User: How can a nanobody grip a short helix and nearby loops where greasy side chains sit among acidic and polar ones? It has to cover the first kind without stranding the second. My target is a thioredoxin family protein from an Anaerolineae bacterium.

Target: MRIKVFGVGCAACRRMVADVQRILEKNGWTHLEVEYIQDVERIMEYHVMSTPALVIDDQVVMVGYRGPSKIEQAIRDSLQNLS

Starting nanobody: QVQLVESGGGLVQAGGSLRLSCAVSGRTSGNYLAGWFRQAPGKEREFVAGILVPKDKTYVADSAKGRFTISRDNAKNSVYLQMDSLKPEDTALYYCAASLLRKSDGGYYEIDTYYWGQGTQVTVSS

Predicted complex (target, then binder):
Amino acid sequence: MRIKVFGVGCAACRRMVADVQRILEKNGWTHLEVEYIQDVERIMEYHVMSTPALVIDDQVVMVGYRGPSKIEQAIRDSLQNLS
Amino acid sequence: QVQLVESGGGLVQAGGSLRLSCAVSGRTSGNYLAGWFRQAPGKEREFVAGILVPKDKTYVADSAKGRFTISRDNAKNSVYLQMDSLKPEDTALYYCAASLLRKSDGGYYEIDTYYWGQGTQVTVSS
Repeated sequence: MRIKVFGVGCAACRRMVADVQRILEKNGWTHLEVEYIQDVERIMEYHVMSTPALVIDDQVVMVGYRGPSKIEQAIRDSLQNLS
Repeated sequence: QVQLVESGGGLVQAGGSLRLSCAVSGRTSGNYLAGWFRQAPGKEREFVAGILVPKDKTYVADSAKGRFTISRDNAKNSVYLQMDSLKPEDTALYYCAASLLRKSDGGYYEIDTYYWGQGTQVTVSS
């Protein structure tokens, strides 16, 4: 499972990255890492023009910062799909 | 500041065509991302098409591929969305958007600032 955050260094973008990292540590998913991507051409390949955005396994699962519990649910849902 | 002025919306029969225009004025510093989003009643706003300026690399949502084309006119500093083979499900408020780009220390371009138009209504009757 690959987790990416698309962002431009804004407060909401940095908060999303921090929330993902905390969620991974809290749940013992320390083998997972988050990649922070700022390059517009990479971001636009996912048809995203707004940041932050959360992408898991090449699927956009969230656009805009929506808080840590929604972020955690998105990660959990993606882990279930791997089973 | 950047201003976006939209035009070209209206009522059209299914199978018809419309051309949306977005005039981009103000300081753009040469490199920007421009595009179109739409929002239908009861649905989330979705990406339709985008273009990198001046490189002219384009991006089109799967729902619009083969029917919609994004282009620009450098002389008029305008971005166009040609919509062909329109369907009732294309009915939405269409927004022009622009993102100013900043060159990073790593040599790539990043989204810096967003601007949105007021939107133009497209209604496709059956």

Model: Burying nonpolar surface generally helps, while burying a charge without a partner is costly. The starting nanobody has no reliably modelled position on this target. Every structure here is computed, and every verdict reflects a predicted interface score rather than a measured affinity. Residues are numbered sequentially along each chain, without an antibody numbering scheme.

User: What does E110W do in the nanobody's CDR3?

Model: The calculation rates it about level with the parent sequence, so it is not kept. Trp110 lies against the target's Val8, Val40 and Ile43, a reasonable setting for a large nonpolar ring. These contacts do not explain why the score stays put.

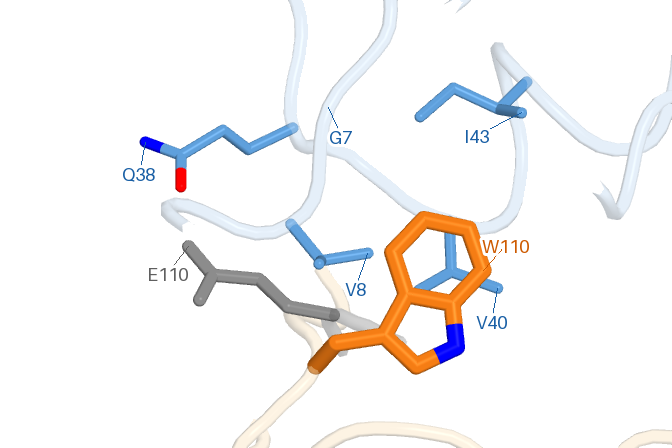
E110W near target Val8, Gln38, Val40 and Ile43, with the old side chain gray, the new one orange and target residues blue. The close-ups each come from a single predicted structure, whose polar contacts are dashed; the discussion ignores those that don't recur across predictions.

User: What about G35E in CDR1 with Y109G in CDR3?

Model: This mutant is disfavored by the calculation. It adds a charge where there was no side chain and removes an aromatic ring. Neither it nor the parent sequence docks convincingly, so no contact accounts for the result.

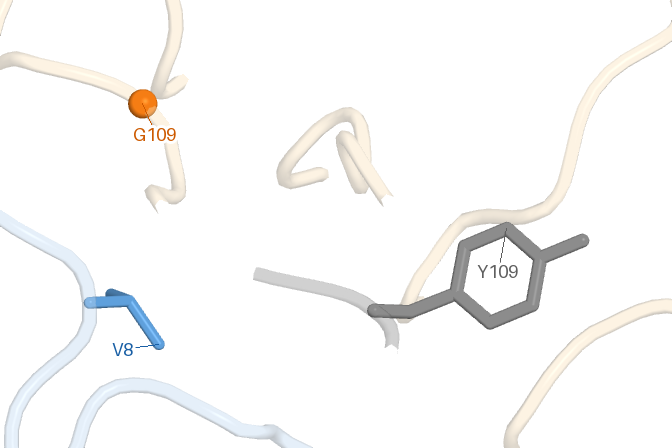
Y109G near target Val8, with the old binder laid onto the new pose.

User: And L52P in CDR2 with E110D?

Model: Predicted binding is weaker. Proline restricts the backbone, and aspartate keeps glutamate's charge on a shorter arm, but the placement remains too uncertain to blame either.

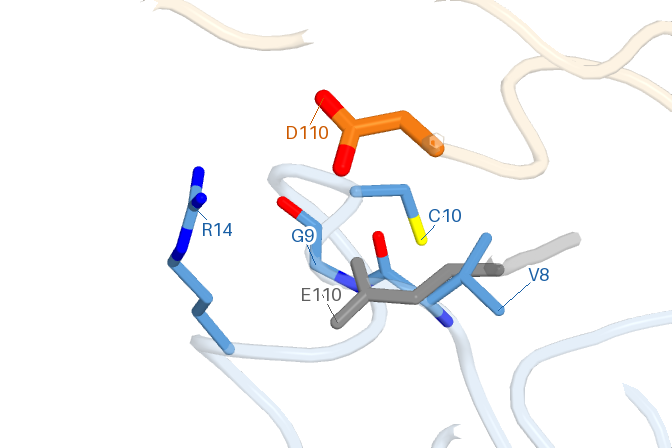
E110D near target Val8, Gly9, Cys10 and Arg14, with the old binder superimposed on the new pose.

User: How do K55R and Y59R fare in CDR2?

Model: They are inferior by the score. Arginines might seem suited to an acidic surface, yet the extra positive charge yields no dependable pose, and thus no salt bridge to interpret.

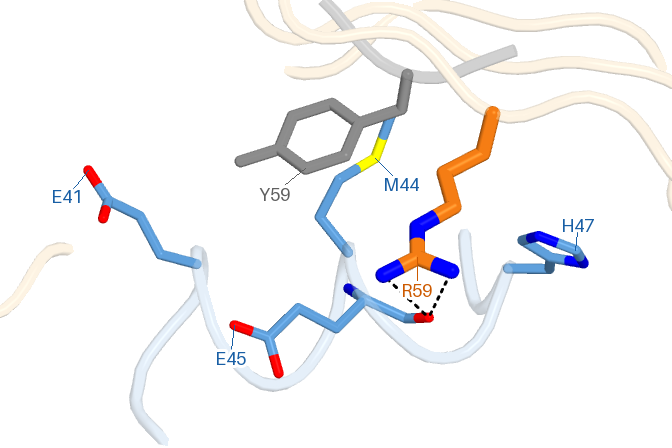
Y59R near target Glu41, Met44, Glu45 and His47.

User: Suppose CDR3 takes L101P and Y114F.

Model: The pair is predicted to destabilize the complex. One substitution stiffens the loop and the other removes a hydroxyl. With the docking still unresolved, the cause is unclear.

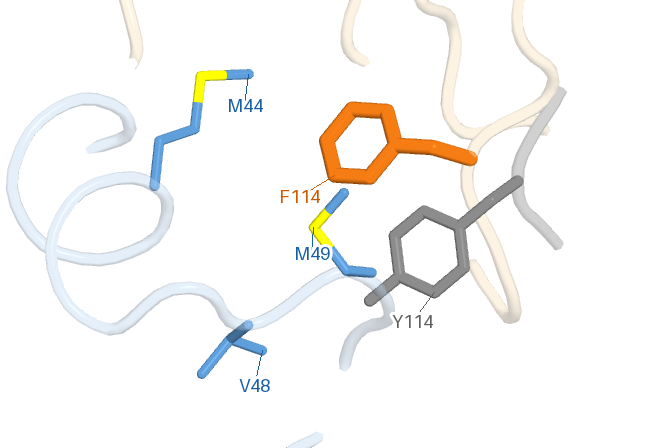
Y114F near target Met44, Val48 and Met49, with the old binder overlaid on the new pose.

User: What happens with K57F in CDR2 and Y109V in CDR3?

Model: The calculation disfavors them. The nanobody trades a positive charge for a ring at one position and a ring for a small branched group at the other, without settling on the target. The starting design remains the parent sequence.

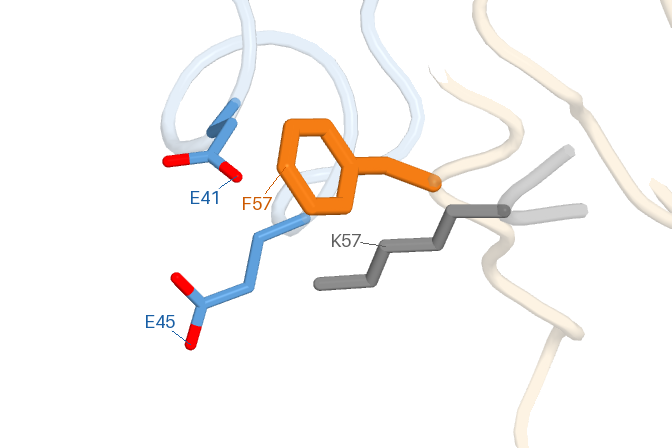
K57F near target Glu41 and Glu45.

User: How about L33V in CDR1 with L52Y in CDR2?

Model: Predicted binding is stronger, and this mutant becomes the parent sequence. A credible pose emerges, with the nanobody's Val33 against target Met44 and Met49, and its Tyr52 against target Val40 and Glu41. Compact valine plausibly nestles between the flexible methionines, while tyrosine offers a broad face to the helix. This comparison alone cannot divide the credit.

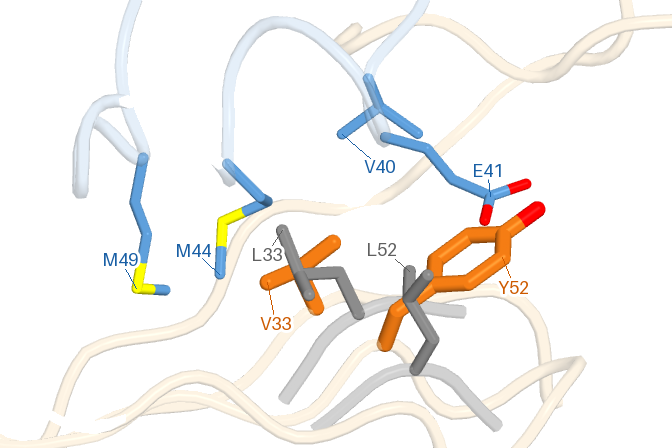
L33V and L52Y near target Val40, Glu41, Met44 and Met49.

User: What does S99L do in CDR3?

Model: It is inferior by the score. The nanobody's Ser99 hydrogen-bonds to the backbone of target Met49, whereas leucine only grazes that residue. The nanobody's Phe47 gains contact with Met49, but its Ile111 loses it, and its Lys55 and Lys57 lose their packing and salt bridge, respectively, with target Glu41. The bulkier, nonpolar side chain seems to shift the wider interface.

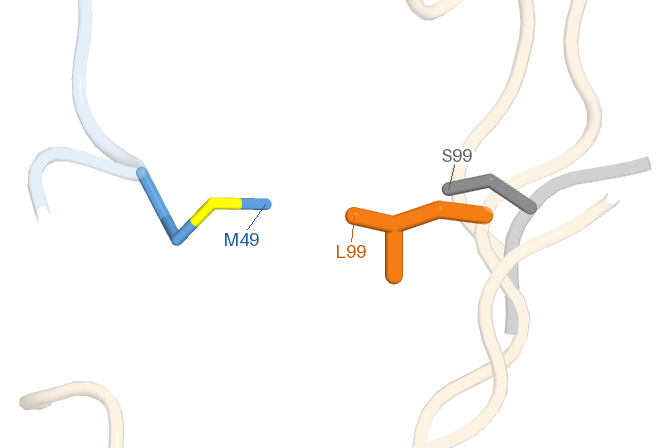
S99L near target Met49, with the old binder laid onto the new pose.

User: And V33T with I51M in CDR2?

Model: This mutant is predicted to destabilize the complex. The nanobody's Thr33 still meets target Met44 but no longer Met49, which also loses the nanobody's Ile111. Binder position 51 only brushes target Met44 with either side chain. Threonine resembles valine in shape but has a hydroxyl in place of a methyl, probably a poor match for methionines, though I51M may contribute.

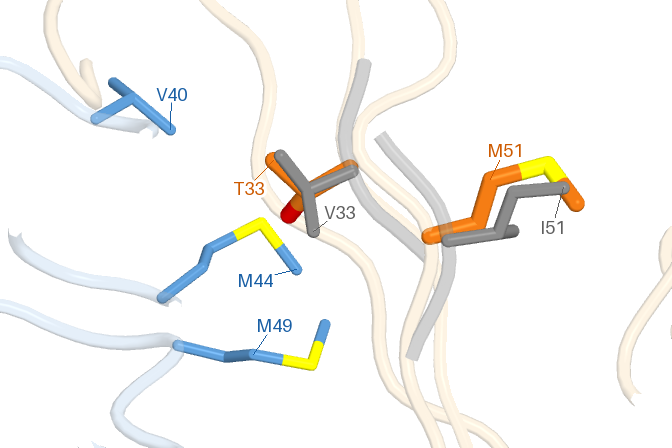
V33T and I51M near target Val40, Met44 and Met49.

User: What is the effect of P54A in CDR2?

Model: Predicted binding weakens. The nanobody's Pro54 has no lasting contact with the target, yet with alanine the pose becomes uncertain. Contacts do not explain this; proline may hold the loop in a shape that presents its neighbors to the target.

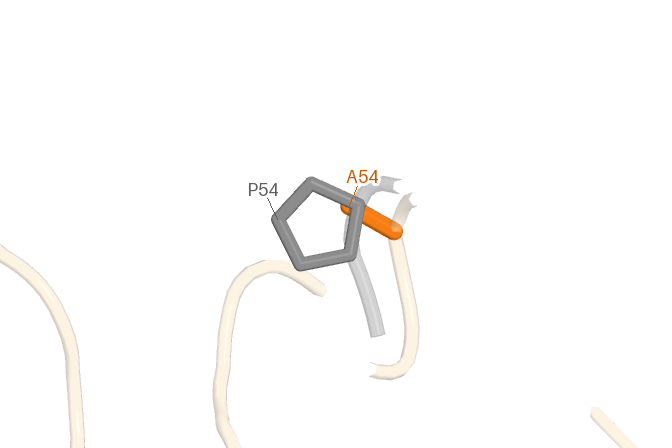
P54A, with no target residue close enough to be drawn.

User: What about G50D and K57Q, both in CDR2?

Model: They are strongly disfavored, and the model can no longer place the nanobody reliably. In the parent sequence, Gly50 lightly touches target Met44, and Lys57 forms salt bridges with target Glu41 and Glu45. Aspartate could force bulk and charge against the methionine, while neutral glutamine cannot form a salt bridge. Either or both could be responsible.

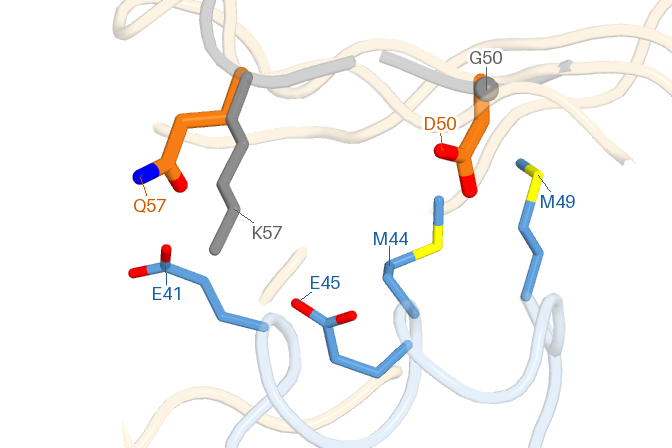
K57Q and G50D near target Glu41, Met44, Glu45 and Met49, with the mutant laid onto the earlier design's pose.

User: How does S99R compare?

Model: It scores as inferior to the parent sequence. The nanobody's Arg99 retains the hydrogen bond to the target's Met49 backbone, but its Tyr108 leaves target Gln38 and its Ile111 leaves Met49. Since leucine also displaces Ile111, the likely lesson is that position 99 needs to be small as well as able to hydrogen-bond.

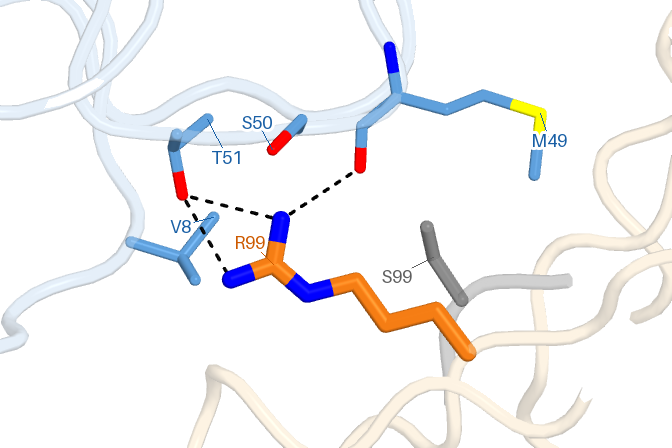
S99R near target Val8, Met49, Ser50 and Thr51.

User: What if V33L restores the original leucine?

Model: The calculation disfavors it. Valine's packing against target Met44 and Met49 gives way to an uncertain pose, even with the nanobody's Tyr52 present. This isolates Val33 as a contributor to the earlier gain. Leucine is also nonpolar, so its greater length or different branching is the probable fault.

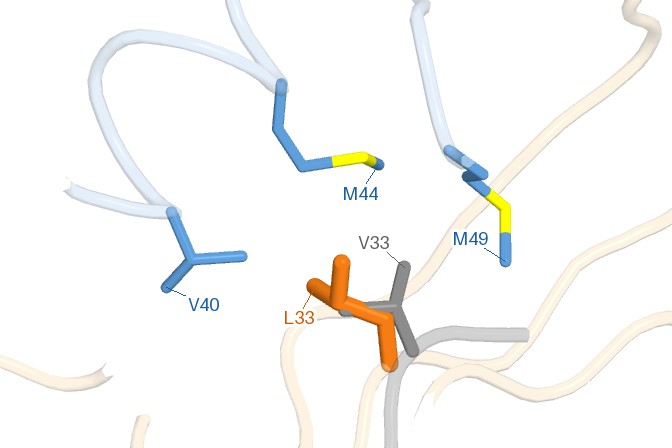
V33L near target Val40, Met44 and Met49.

User: What does G106D do in CDR3?

Model: It is predicted to stabilize the complex and joins the parent sequence. The nanobody's Gly106 makes no consistent contact, while Asp106 just reaches target Gln38. A carboxylate can accept a hydrogen bond from glutamine's amide, and replacing glycine may steady the loop, but so faint a contact only partly explains the gain.

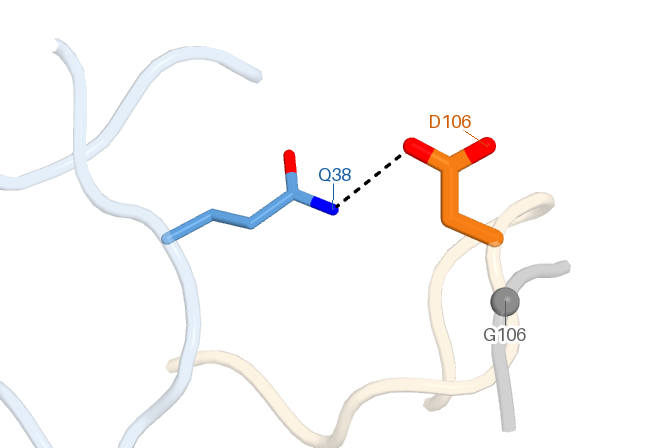
G106D near target Gln38.

User: And A34M in CDR1 with A98F in CDR3?

Model: Predicted binding is much weaker. Both nanobody alanines sit at the fringe of target Met49, and enlarging them leaves no trustworthy pose. The larger groups may crowd that methionine or disturb the nanobody's own packing; their effects cannot be separated.

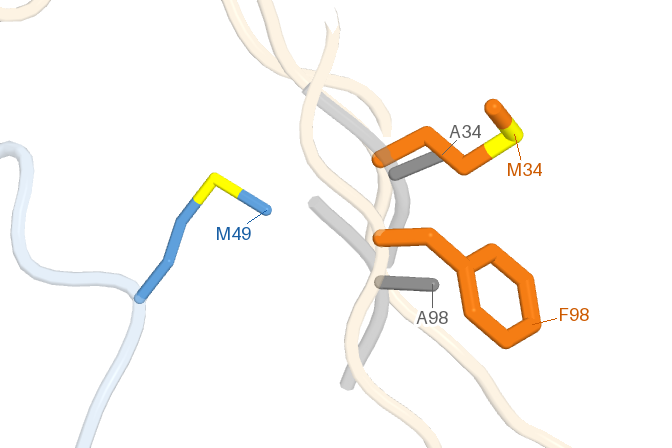
A34M and A98F near target Met49.

User: How do Y52L in CDR2 and Y114I in CDR3 fare?

Model: This mutant is superior by the score, and both substitutions are kept. The nanobody's Leu52 holds contact with target Glu41 but gives up tyrosine's contact with Val40. Its Ile114 packs against target Met49 as well as Ser50, where tyrosine met only Ser50. Fuller nonpolar coverage of Met49 is a plausible reason, although neither substitution is isolated. The interface evidently does not require Tyr52.

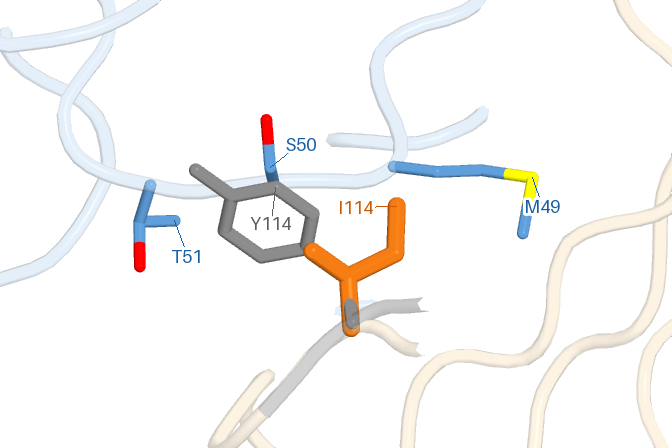
Y114I near target Met49, Ser50 and Thr51.

User: Which design comes out best overall?

Model: That mutant does. It carries L33V, G106D and Y114I, with position 52 back to its starting leucine. It is far superior to the start by the score, and its interface is modelled with confidence.

Final nanobody: QVQLVESGGGLVQAGGSLRLSCAVSGRTSGNYVAGWFRQAPGKEREFVAGILVPKDKTYVADSAKGRFTISRDNAKNSVYLQMDSLKPEDTALYYCAASLLRKSDDGYYEIDTIYWGQGTQVTVSS

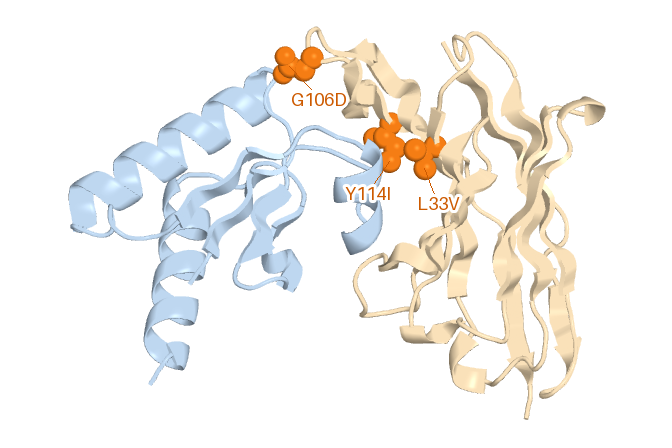
The whole final complex, with the target pale blue, the binder pale orange and side chains that differ from the start as orange spheres.

User: So what does this target want from a binder?

Model: The predictions favor a close nonpolar fit around the target's Met44 and Met49. The nanobody's Val33 and framework Phe47 touch both, Tyr59 adds to Met44, and framework Phe37, Ile111 and Ile114 surround Met49. Its Leu101 and Ile111 cover target Val40.

Around that core, the favored design supplies polar partners. The nanobody's Lys55 pairs with target Glu41, and its Lys57 with Glu41 and Glu45. Its Ser104 and Asp106 hydrogen-bond to target Gln38, beside the packing of its Tyr108 and Glu110. The target's backbone also takes part, bonding to the nanobody's Ser99 at Met49 and to its Tyr109 backbone at Val40.

On the nanobody, the predictions favor compact valine at 33, small polar serine at 99 and proline at 54. Evidence from paired substitutions also argues, less directly, against polarity at 33, bulk at 34 and 98, an acid at 50 and loss of the charge at 57. Near the target's methionines, a nonpolar side chain appears to help only when its size and shape fit.